Student: The target is a TerD family protein from an unclassified Streptomyces.

Target sequence: MNDLTKGIRKAEIAVKWDPSPSGQPPTDLDLVAATYLTSDPQGEPAYLVHFDRRSPDGTITLNRDSKDGKGFGWDEVLTVEFERLDPRYARVVVGVIIQQRPDRRTFVSVGNPKLRIREGYTDLAADDFGGVLGATAATVGEFLRTDSGTWDFYPGVHGYEDDPTSFTSAMGATARS

Starting minibinder: QPLSPWEHYFNTRQFIDALEDEEAKEEEKEEGLSPEEKEERAVERKRRRKEKSDEFYRRLAEQ

A model of the two together, with the target as the first chain:
């Protein structure tokens, strides 16, 4: 690990998947990042980074190469620069949401989904979503600011099986076990 | 009251999805058109998308 006792300074969260087979509805996944205040780390996020909203200070960015898995390489990449996050933020939770269009969709119908989380060339986590096949959305990582101000990464893919509009509570309540 | 970050996400996602569905259906109907006619339709779609997007974000900001 980079500075194993000093935490994570920058992370890259990437997801990719295959296009739907011909004649089936397109599969569309969104990467999102919720950032929480020190004063309310499990409540409503201070802000949410997604395809249509940047972080206020440019510390969290999302690059989308594909909306439906048709591109080559990683389809969505979210980057967090923890060293630049304002001290008032203490928690970042990253999630993946499957668009429920036209019907309910879960990871079982997503072609070869893959997750990679890295700092530079150091792998922090990888997953194929095989443990959450019934989920419509999943948290894929949690980052917590320590008392000394460094950031710890807590891996784990945790599925949410209800309509994603209720996923917000799961992201807020997600905590390291 | 301002929208929560999550309400903003889902409202925007729904708006974009509806636009994309409408545009995809229009493009399907254009298969037999000349390249010039397709370009004219694409330009009009882009203009209309801008108008709809401007109105959507204006209304979103008013909440």
């Amino acid at each position: 690990m980079n500075d194993l006792t000093k935490g994570i300074r920058k992370a890259e969260i990437a997801v990719k998947w295959d296009p739907s087979p011909s004649g089936q509805p397109p599969t569309d996944l969104d990467l999102v990042a919720a950032t929480y205040l020190t004063s309310d780390p499990q409540g409503e996020p201070a802000y949410l980074v997604h395809f249509d909203r940047r972080s206020p200070d440019g510390t969290i960015t999302l690059n989308r190469d594909s909306k439906d898995g048709k591109g080559f390489g990683w389809d969505e990449v979210l980057t967090v620069e923890f060293e630049r996050l304002d001290p008032r933020y203490a928690r970042v939770v990253v999630g993946v949401i499957i668009q429920q269009r036209p019907d309910r969709r879960t990871f079982v119908s997503v072609g070869n989904p893959k997750l990679r989380i890295r700092e530079g060339y150091t792998d922090l986590a990888a997953d194929d979503f095989g443990g959450v096949l019934g989920a419509t959305a999943a948290t894929v990582g949690e980052f917590l600011r320590t008392d000394s101000g460094t950031w710890d990464f807590y891996p784990g893919v945790h599925g949410y099986e209800d309509d994603p509009t209720s996923f917000t509570s799961a992201m807020g309540a997600t905590a390291r076990s | 009251q301002p929208l929560s970050p999550w309400e903003h996400y889902f409202n925007t996602r729904q708006f974009i999805d509806a636009l994309e569905d409408e545009e995809a259906k229009e493009e399907e109907k254009e298969e037999g058109l000349s390249p010039e006619e397709k370009e004219e339709r694409a330009v009009e779609r882009k203009r209309r998308r801008k108008e709809k997007s401007d109105e959507f974000y204006r209304r979103l900001a008013e909440q």

Tutor: Nothing here is measured in a lab: the structures are predicted, and each effect is judged by a computed score for the interface.

Student: What do the binder swaps F10V and T12V do?

Tutor: The variant comes out ahead in the prediction and becomes the parent sequence. The smaller V10 keeps the target's T165 but loses P164. V12 lies against the target's F51 and D52 as threonine did, and a methyl in place of a hydroxyl may suit the F51 ring better. Neither swap can be credited alone.

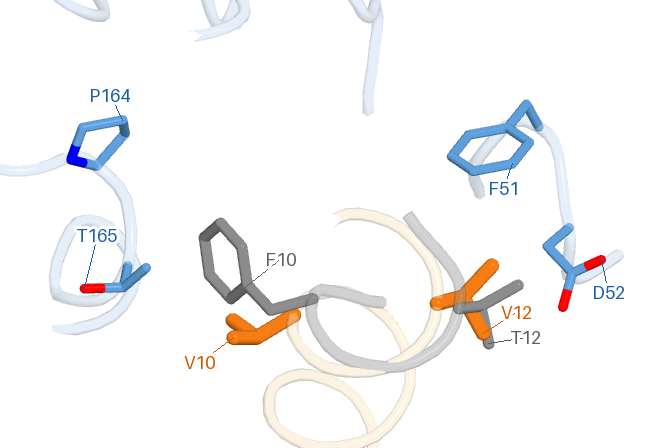
T12V and F10V near target F51, D52, P164 and T165, with old side chains gray, new ones orange and target residues blue. Here and below, any dashes link polar atoms that lie close in one sampled model; the description keeps to bonds found in a majority of the models.

Student: How about Y9N, R13N and D17W?

Tutor: This variant is far inferior by the score and has no reliable placement on the target. In the parent sequence, Y9 hydrogen-bonds to the target's D30 and nestles among L48, H50, F51 and I97. Binder R13 and D17 form salt bridges with target D30 and R101, respectively. Losing a ring and both charges probably removes too much.

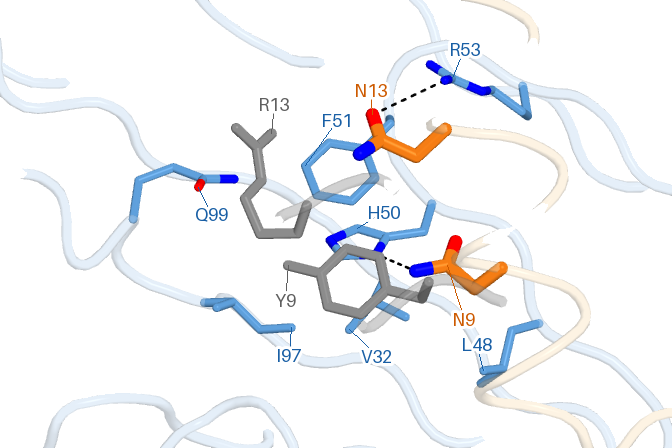
Y9N and R13N, with target residues including L48, H50, F51 and I97.

Student: And N11L with D17N?

Tutor: The pair is superior by the score, so both join the parent sequence. Position 11 makes no lasting target contact before or after. N17 trades a salt bridge with the target's R101 for hydrogen bonds to both Q99 and R101, and binder Y9 gains a bond to Q99. That network may explain the gain, though leucine could also stabilize the helix.

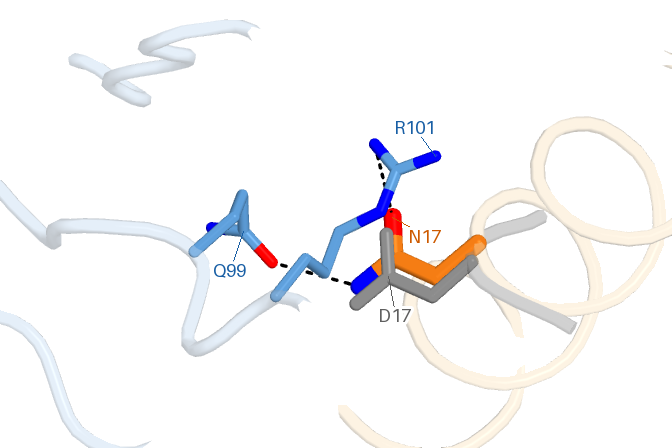
D17N beside target Q99 and R101.

Student: What happens with H8N, E20M and Y57L?

Tutor: The variant comes out far behind. N8 only grazes the target's R53, to which histidine was hydrogen-bonded. M20 gives up a salt bridge with target R101, and L57, on the second helix, touches target D52 without tyrosine's hydrogen bond. Three polar links vanish together, so their separate costs are unclear.

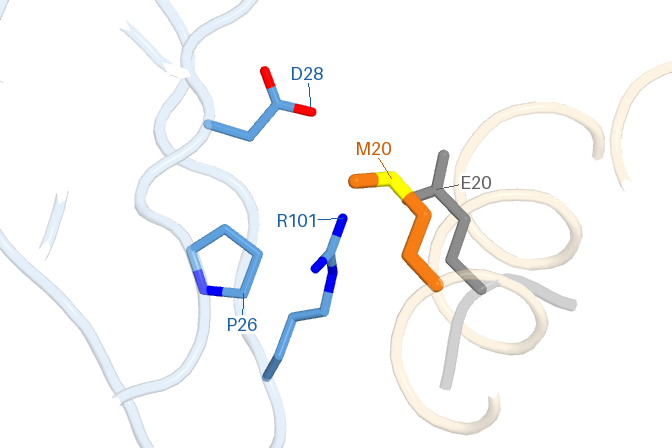
E20M near target P26, D28 and R101.

Student: Suppose E20M is paired with R13Q?

Tutor: By the score, that is much inferior, and the model cannot settle on a pose. The parent sequence's R13 pairs with the target's D28 and D30, while its E20 pairs with target R101. Neutral side chains can form none of these salt bridges, which may be the reason.

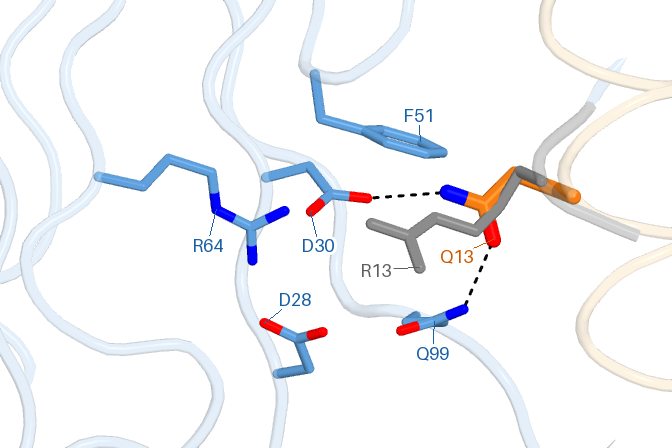
R13Q among target D28, D30, F51, R64 and Q99.

Student: What about V10I, E20K and D21S?

Tutor: The prediction puts this variant behind. I10 touches the target's T165 just as valine did, but K20 and S21 lose both acidic residues' salt bridges to target R101. Binder Y9 also loses target L48 and Q99. Removing negative charge beside R101 is a plausible cause.

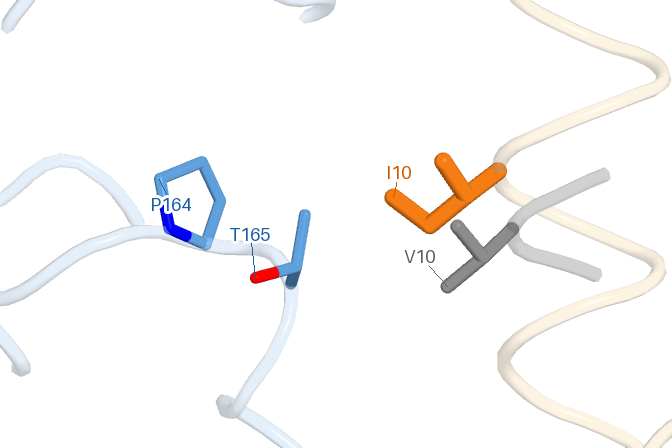
V10I beside target P164 and T165.

Student: How do H8Y and Y9Q fare?

Tutor: They fall far behind the parent sequence, with no dependable pose. Binder H8 had bonded to the target's R53, and Y9 to D30 and Q99. Glutamine can make hydrogen bonds, but lacks the broad ring that Y9 lays against target L48, F51 and I97. This variant alone cannot separate the two swaps.

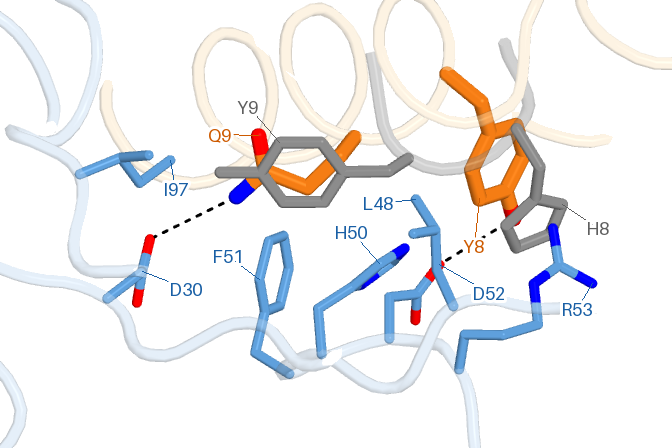
Y9Q and H8Y, with target residues including D30, L48, F51 and R53.

Student: And H8Y with A18E and E62D?

Tutor: This variant comes out ahead, and all three swaps enter the parent sequence. Y8 keeps histidine's hydrogen bond to the target's R53, adds one to D52, and rests against H50, D52 and R53. Binder positions 18 and 62 have no steady contacts, so the longer reach of tyrosine is the likeliest explanation, although it is not isolated. That also points to Y9Q as the trouble in the previous variant.

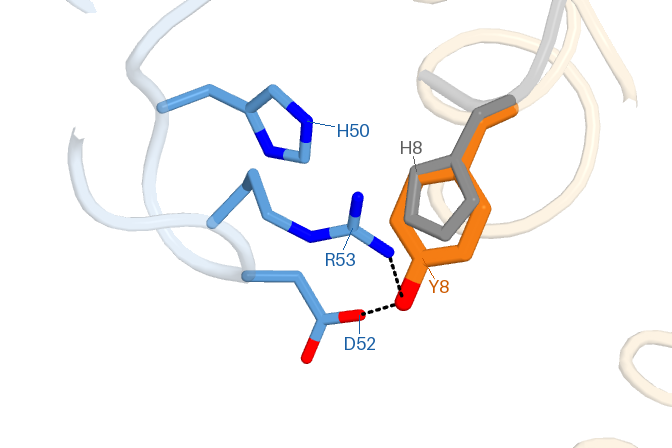
H8Y beside target H50, D52 and R53.

Student: What comes of R13V, E20D and D21N?

Tutor: The result is far inferior by the score. V13 still touches the target's F51 and Q99 but cannot pair with D28 or D30. D20 forms salt bridges with target K67 and R101, while N21 lets go of R101. Nonpolar contact at position 13 seems a poor substitute for arginine's charge, though the other swaps may contribute.

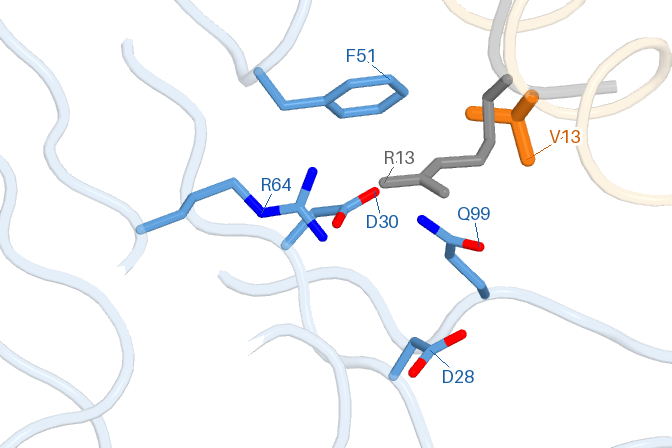
R13V among target D28, D30, F51, R64 and Q99.

Student: What do E7A and E22K do?

Tutor: The variant comes out about level, and the parent sequence stays. Both positions lie on the first helix and neither steadily touches the target before or after, which probably explains why their charges matter little.

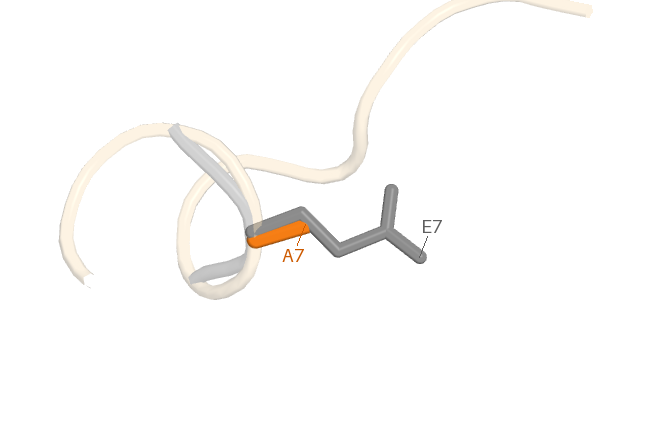
E7A, with no target residue near enough to draw.

Student: And the binder swaps K25E and E44R?

Tutor: By the score it is essentially a tie, so neither is kept. These charge reversals, one on each helix, make no lasting target contact. Binder S4 loses its hydrogen bond to the target's own E44, suggesting that this bond is dispensable.

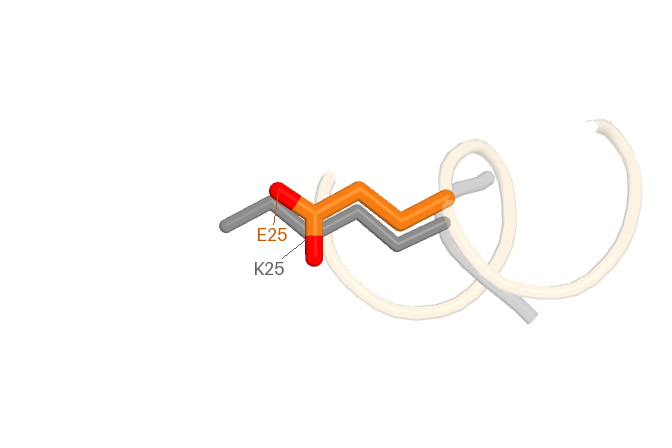
K25E, with no target residue close enough to show.

Student: How about W6R, N17D and E20L?

Tutor: This variant lands far behind in the prediction, and its placement is uncertain. W6 normally sits against the target's L48, I97, T165, F167, T168 and M171, and bonds to the T165 backbone. A charged arginine probably suits that largely nonpolar patch poorly. The other swaps also alter two partners of target R101.

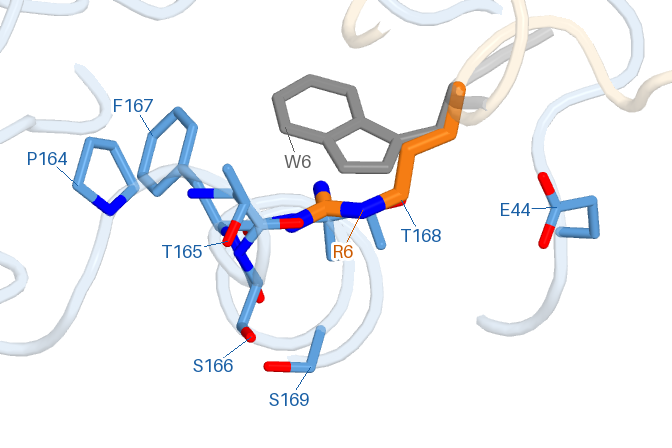
W6R laid onto the parent sequence's pose, with target residues including T165, F167 and T168.

Student: What about Y9N, N17Y and Y57H?

Tutor: It is inferior by a wide margin, and no trustworthy pose emerges. All three original residues make hydrogen bonds to the target: Y9 to D30 and Q99, N17 to Q99 and R101, and Y57 to D52. Asparagine is probably too short to fill the site of Y9, consistent with the earlier Y9N variant.

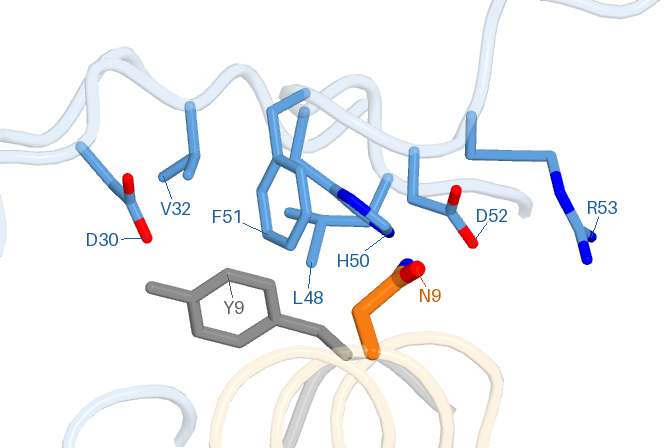
Y9N laid onto the parent sequence's pose, with target residues including D30, L48, H50 and F51.

Student: And Y9R with E20K and D21S?

Tutor: That comes out far behind, without a convincing pose. E20K and D21S remove the salt bridges to target R101, but they accompanied a smaller setback in an earlier parent sequence. This suggests that Y9R adds harm: arginine might pair with the target's D30, yet it would bring charge against nonpolar L48 and I97.

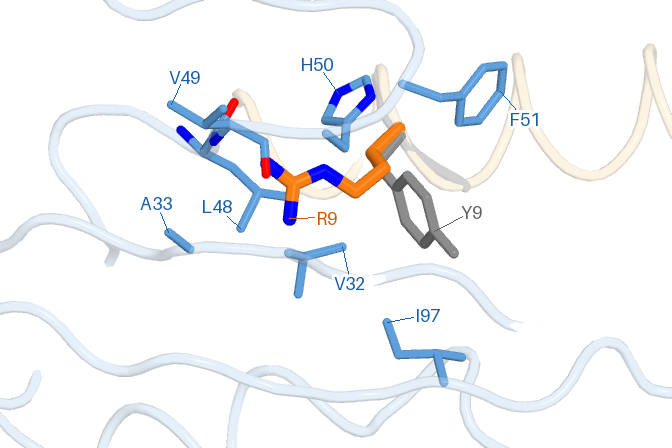
Y9R laid onto the parent sequence's pose, with target residues including V32, L48, F51 and I97.

Student: What happens with P5K and V12Y?

Tutor: The score rates the variant far inferior. Proline touches the target's Y47, whereas K5 also reaches A46, L48 and the P45 backbone. Y12 keeps valine's target neighbors, F51 and D52. Binder W6 loses its bond to target T165, and S4 its bond to target E44. Bulkier side chains may shift the helix, but the contacts do not clearly explain so large a drop.

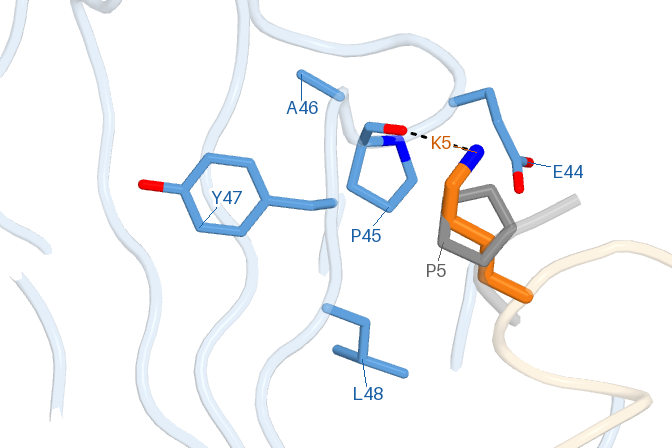
P5K beside target E44, P45, A46, Y47 and L48.

Student: How do W6A, R13K and E20M fare?

Tutor: They come out far behind, and the model cannot place the binder with confidence. Alanine leaves little to cover the nonpolar patch under W6. Lysine keeps the charge of R13 but lacks its forked tip, which may help span target D28 and D30. M20 cannot form the salt bridge to target R101. Any of these could contribute.

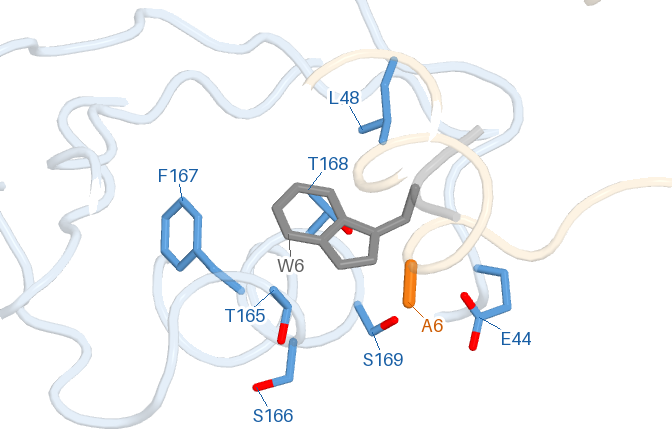
W6A, with target residues including L48, T165, F167 and T168.

Student: What about Y8L, I16E and E20K?

Tutor: This variant is greatly inferior by the score, with its pose unresolved. Leucine cannot make the hydrogen bonds from Y8 to target D52 and R53. E16 puts a charge where isoleucine met the target's F51, and K20 puts a positive charge where glutamate paired with target R101. Each is a plausible mismatch.

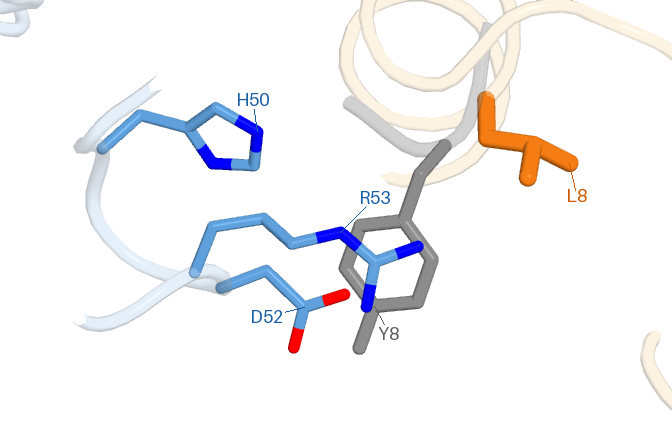
Y8L beside target H50, D52 and R53.

Student: And S4Q with Y57K?

Tutor: The pair comes out behind. Q4, in the loop before the first helix, loses serine's bond to target E44, while K57 replaces tyrosine's packing and hydrogen bond at target D52 with a salt bridge. Binder W6 also moves from the target's L48 and I97 toward E44, P45 and S169, which may cost more than the new charge pair returns.

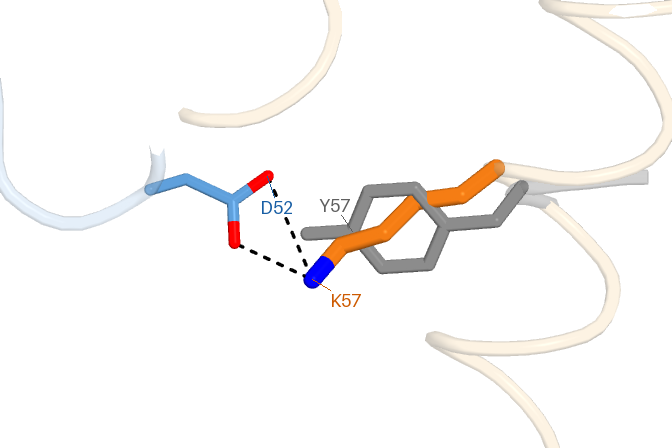
Y57K beside target D52.

Student: What do P5L, I16R and N17Y do?

Tutor: The variant is inferior by the score. L5 adds the target's P45 and L48 to its Y47 contact, and R16 still leans on target F51. Y17 bonds to target D28 but gives up asparagine's bonds to Q99 and R101. That exchange, or the charge beside F51, may outweigh the added packing.

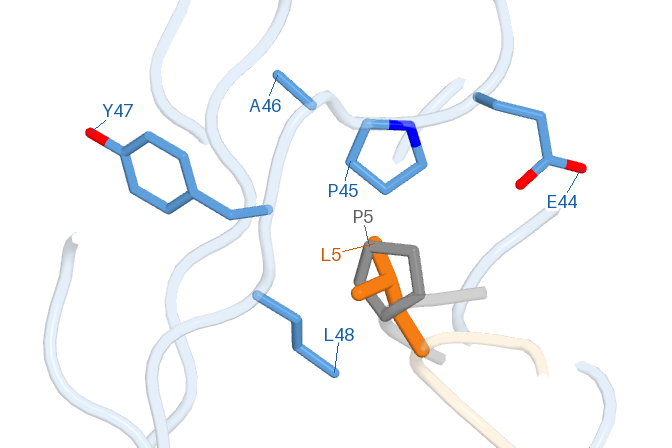
P5L beside target E44, P45, A46, Y47 and L48.

Student: Which design is best overall?

Tutor: It is the parent sequence carrying H8Y, F10V, N11L, T12V, D17N, A18E and E62D. It comes out far ahead of the start, with a confidently predicted interface.

Final sequence: QPLSPWEYYVLVRQFINELEDEEAKEEEKEEGLSPEEKEERAVERKRRRKEKSDEFYRRLADQ

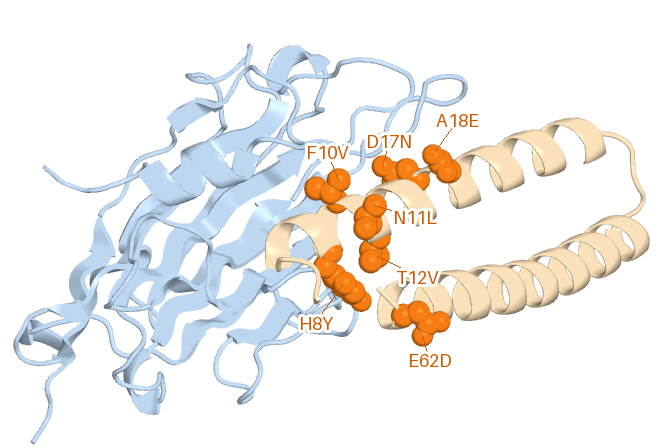
The final complex, with the target pale blue, the binder pale orange and side chains that differ from the start as orange spheres.

Student: So what does this target want from a binder?

Tutor: The predictions favor a first helix with W6 on the target's nonpolar patch around L48, I97 and F167, Y9 combining ring packing with bonds to target D30 and Q99, and R13 spanning target D28 and D30. Around these, they favor tyrosines at binder positions 8 and 57 for target D52, and compact nonpolar residues at 10, 12 and 16 for target T165 and F51. The target's R101 is best served by asparagine at 17 and acidic residues at 20 and 21.

Because swaps come in groups, each preference is an inference. The predictions tolerate charge changes at binder positions 7, 22, 25 and 44, away from the interface. They argue against replacing W6, Y9 or R13, stripping the acids that face target R101, or enlarging positions 5 and 12 just to add contact.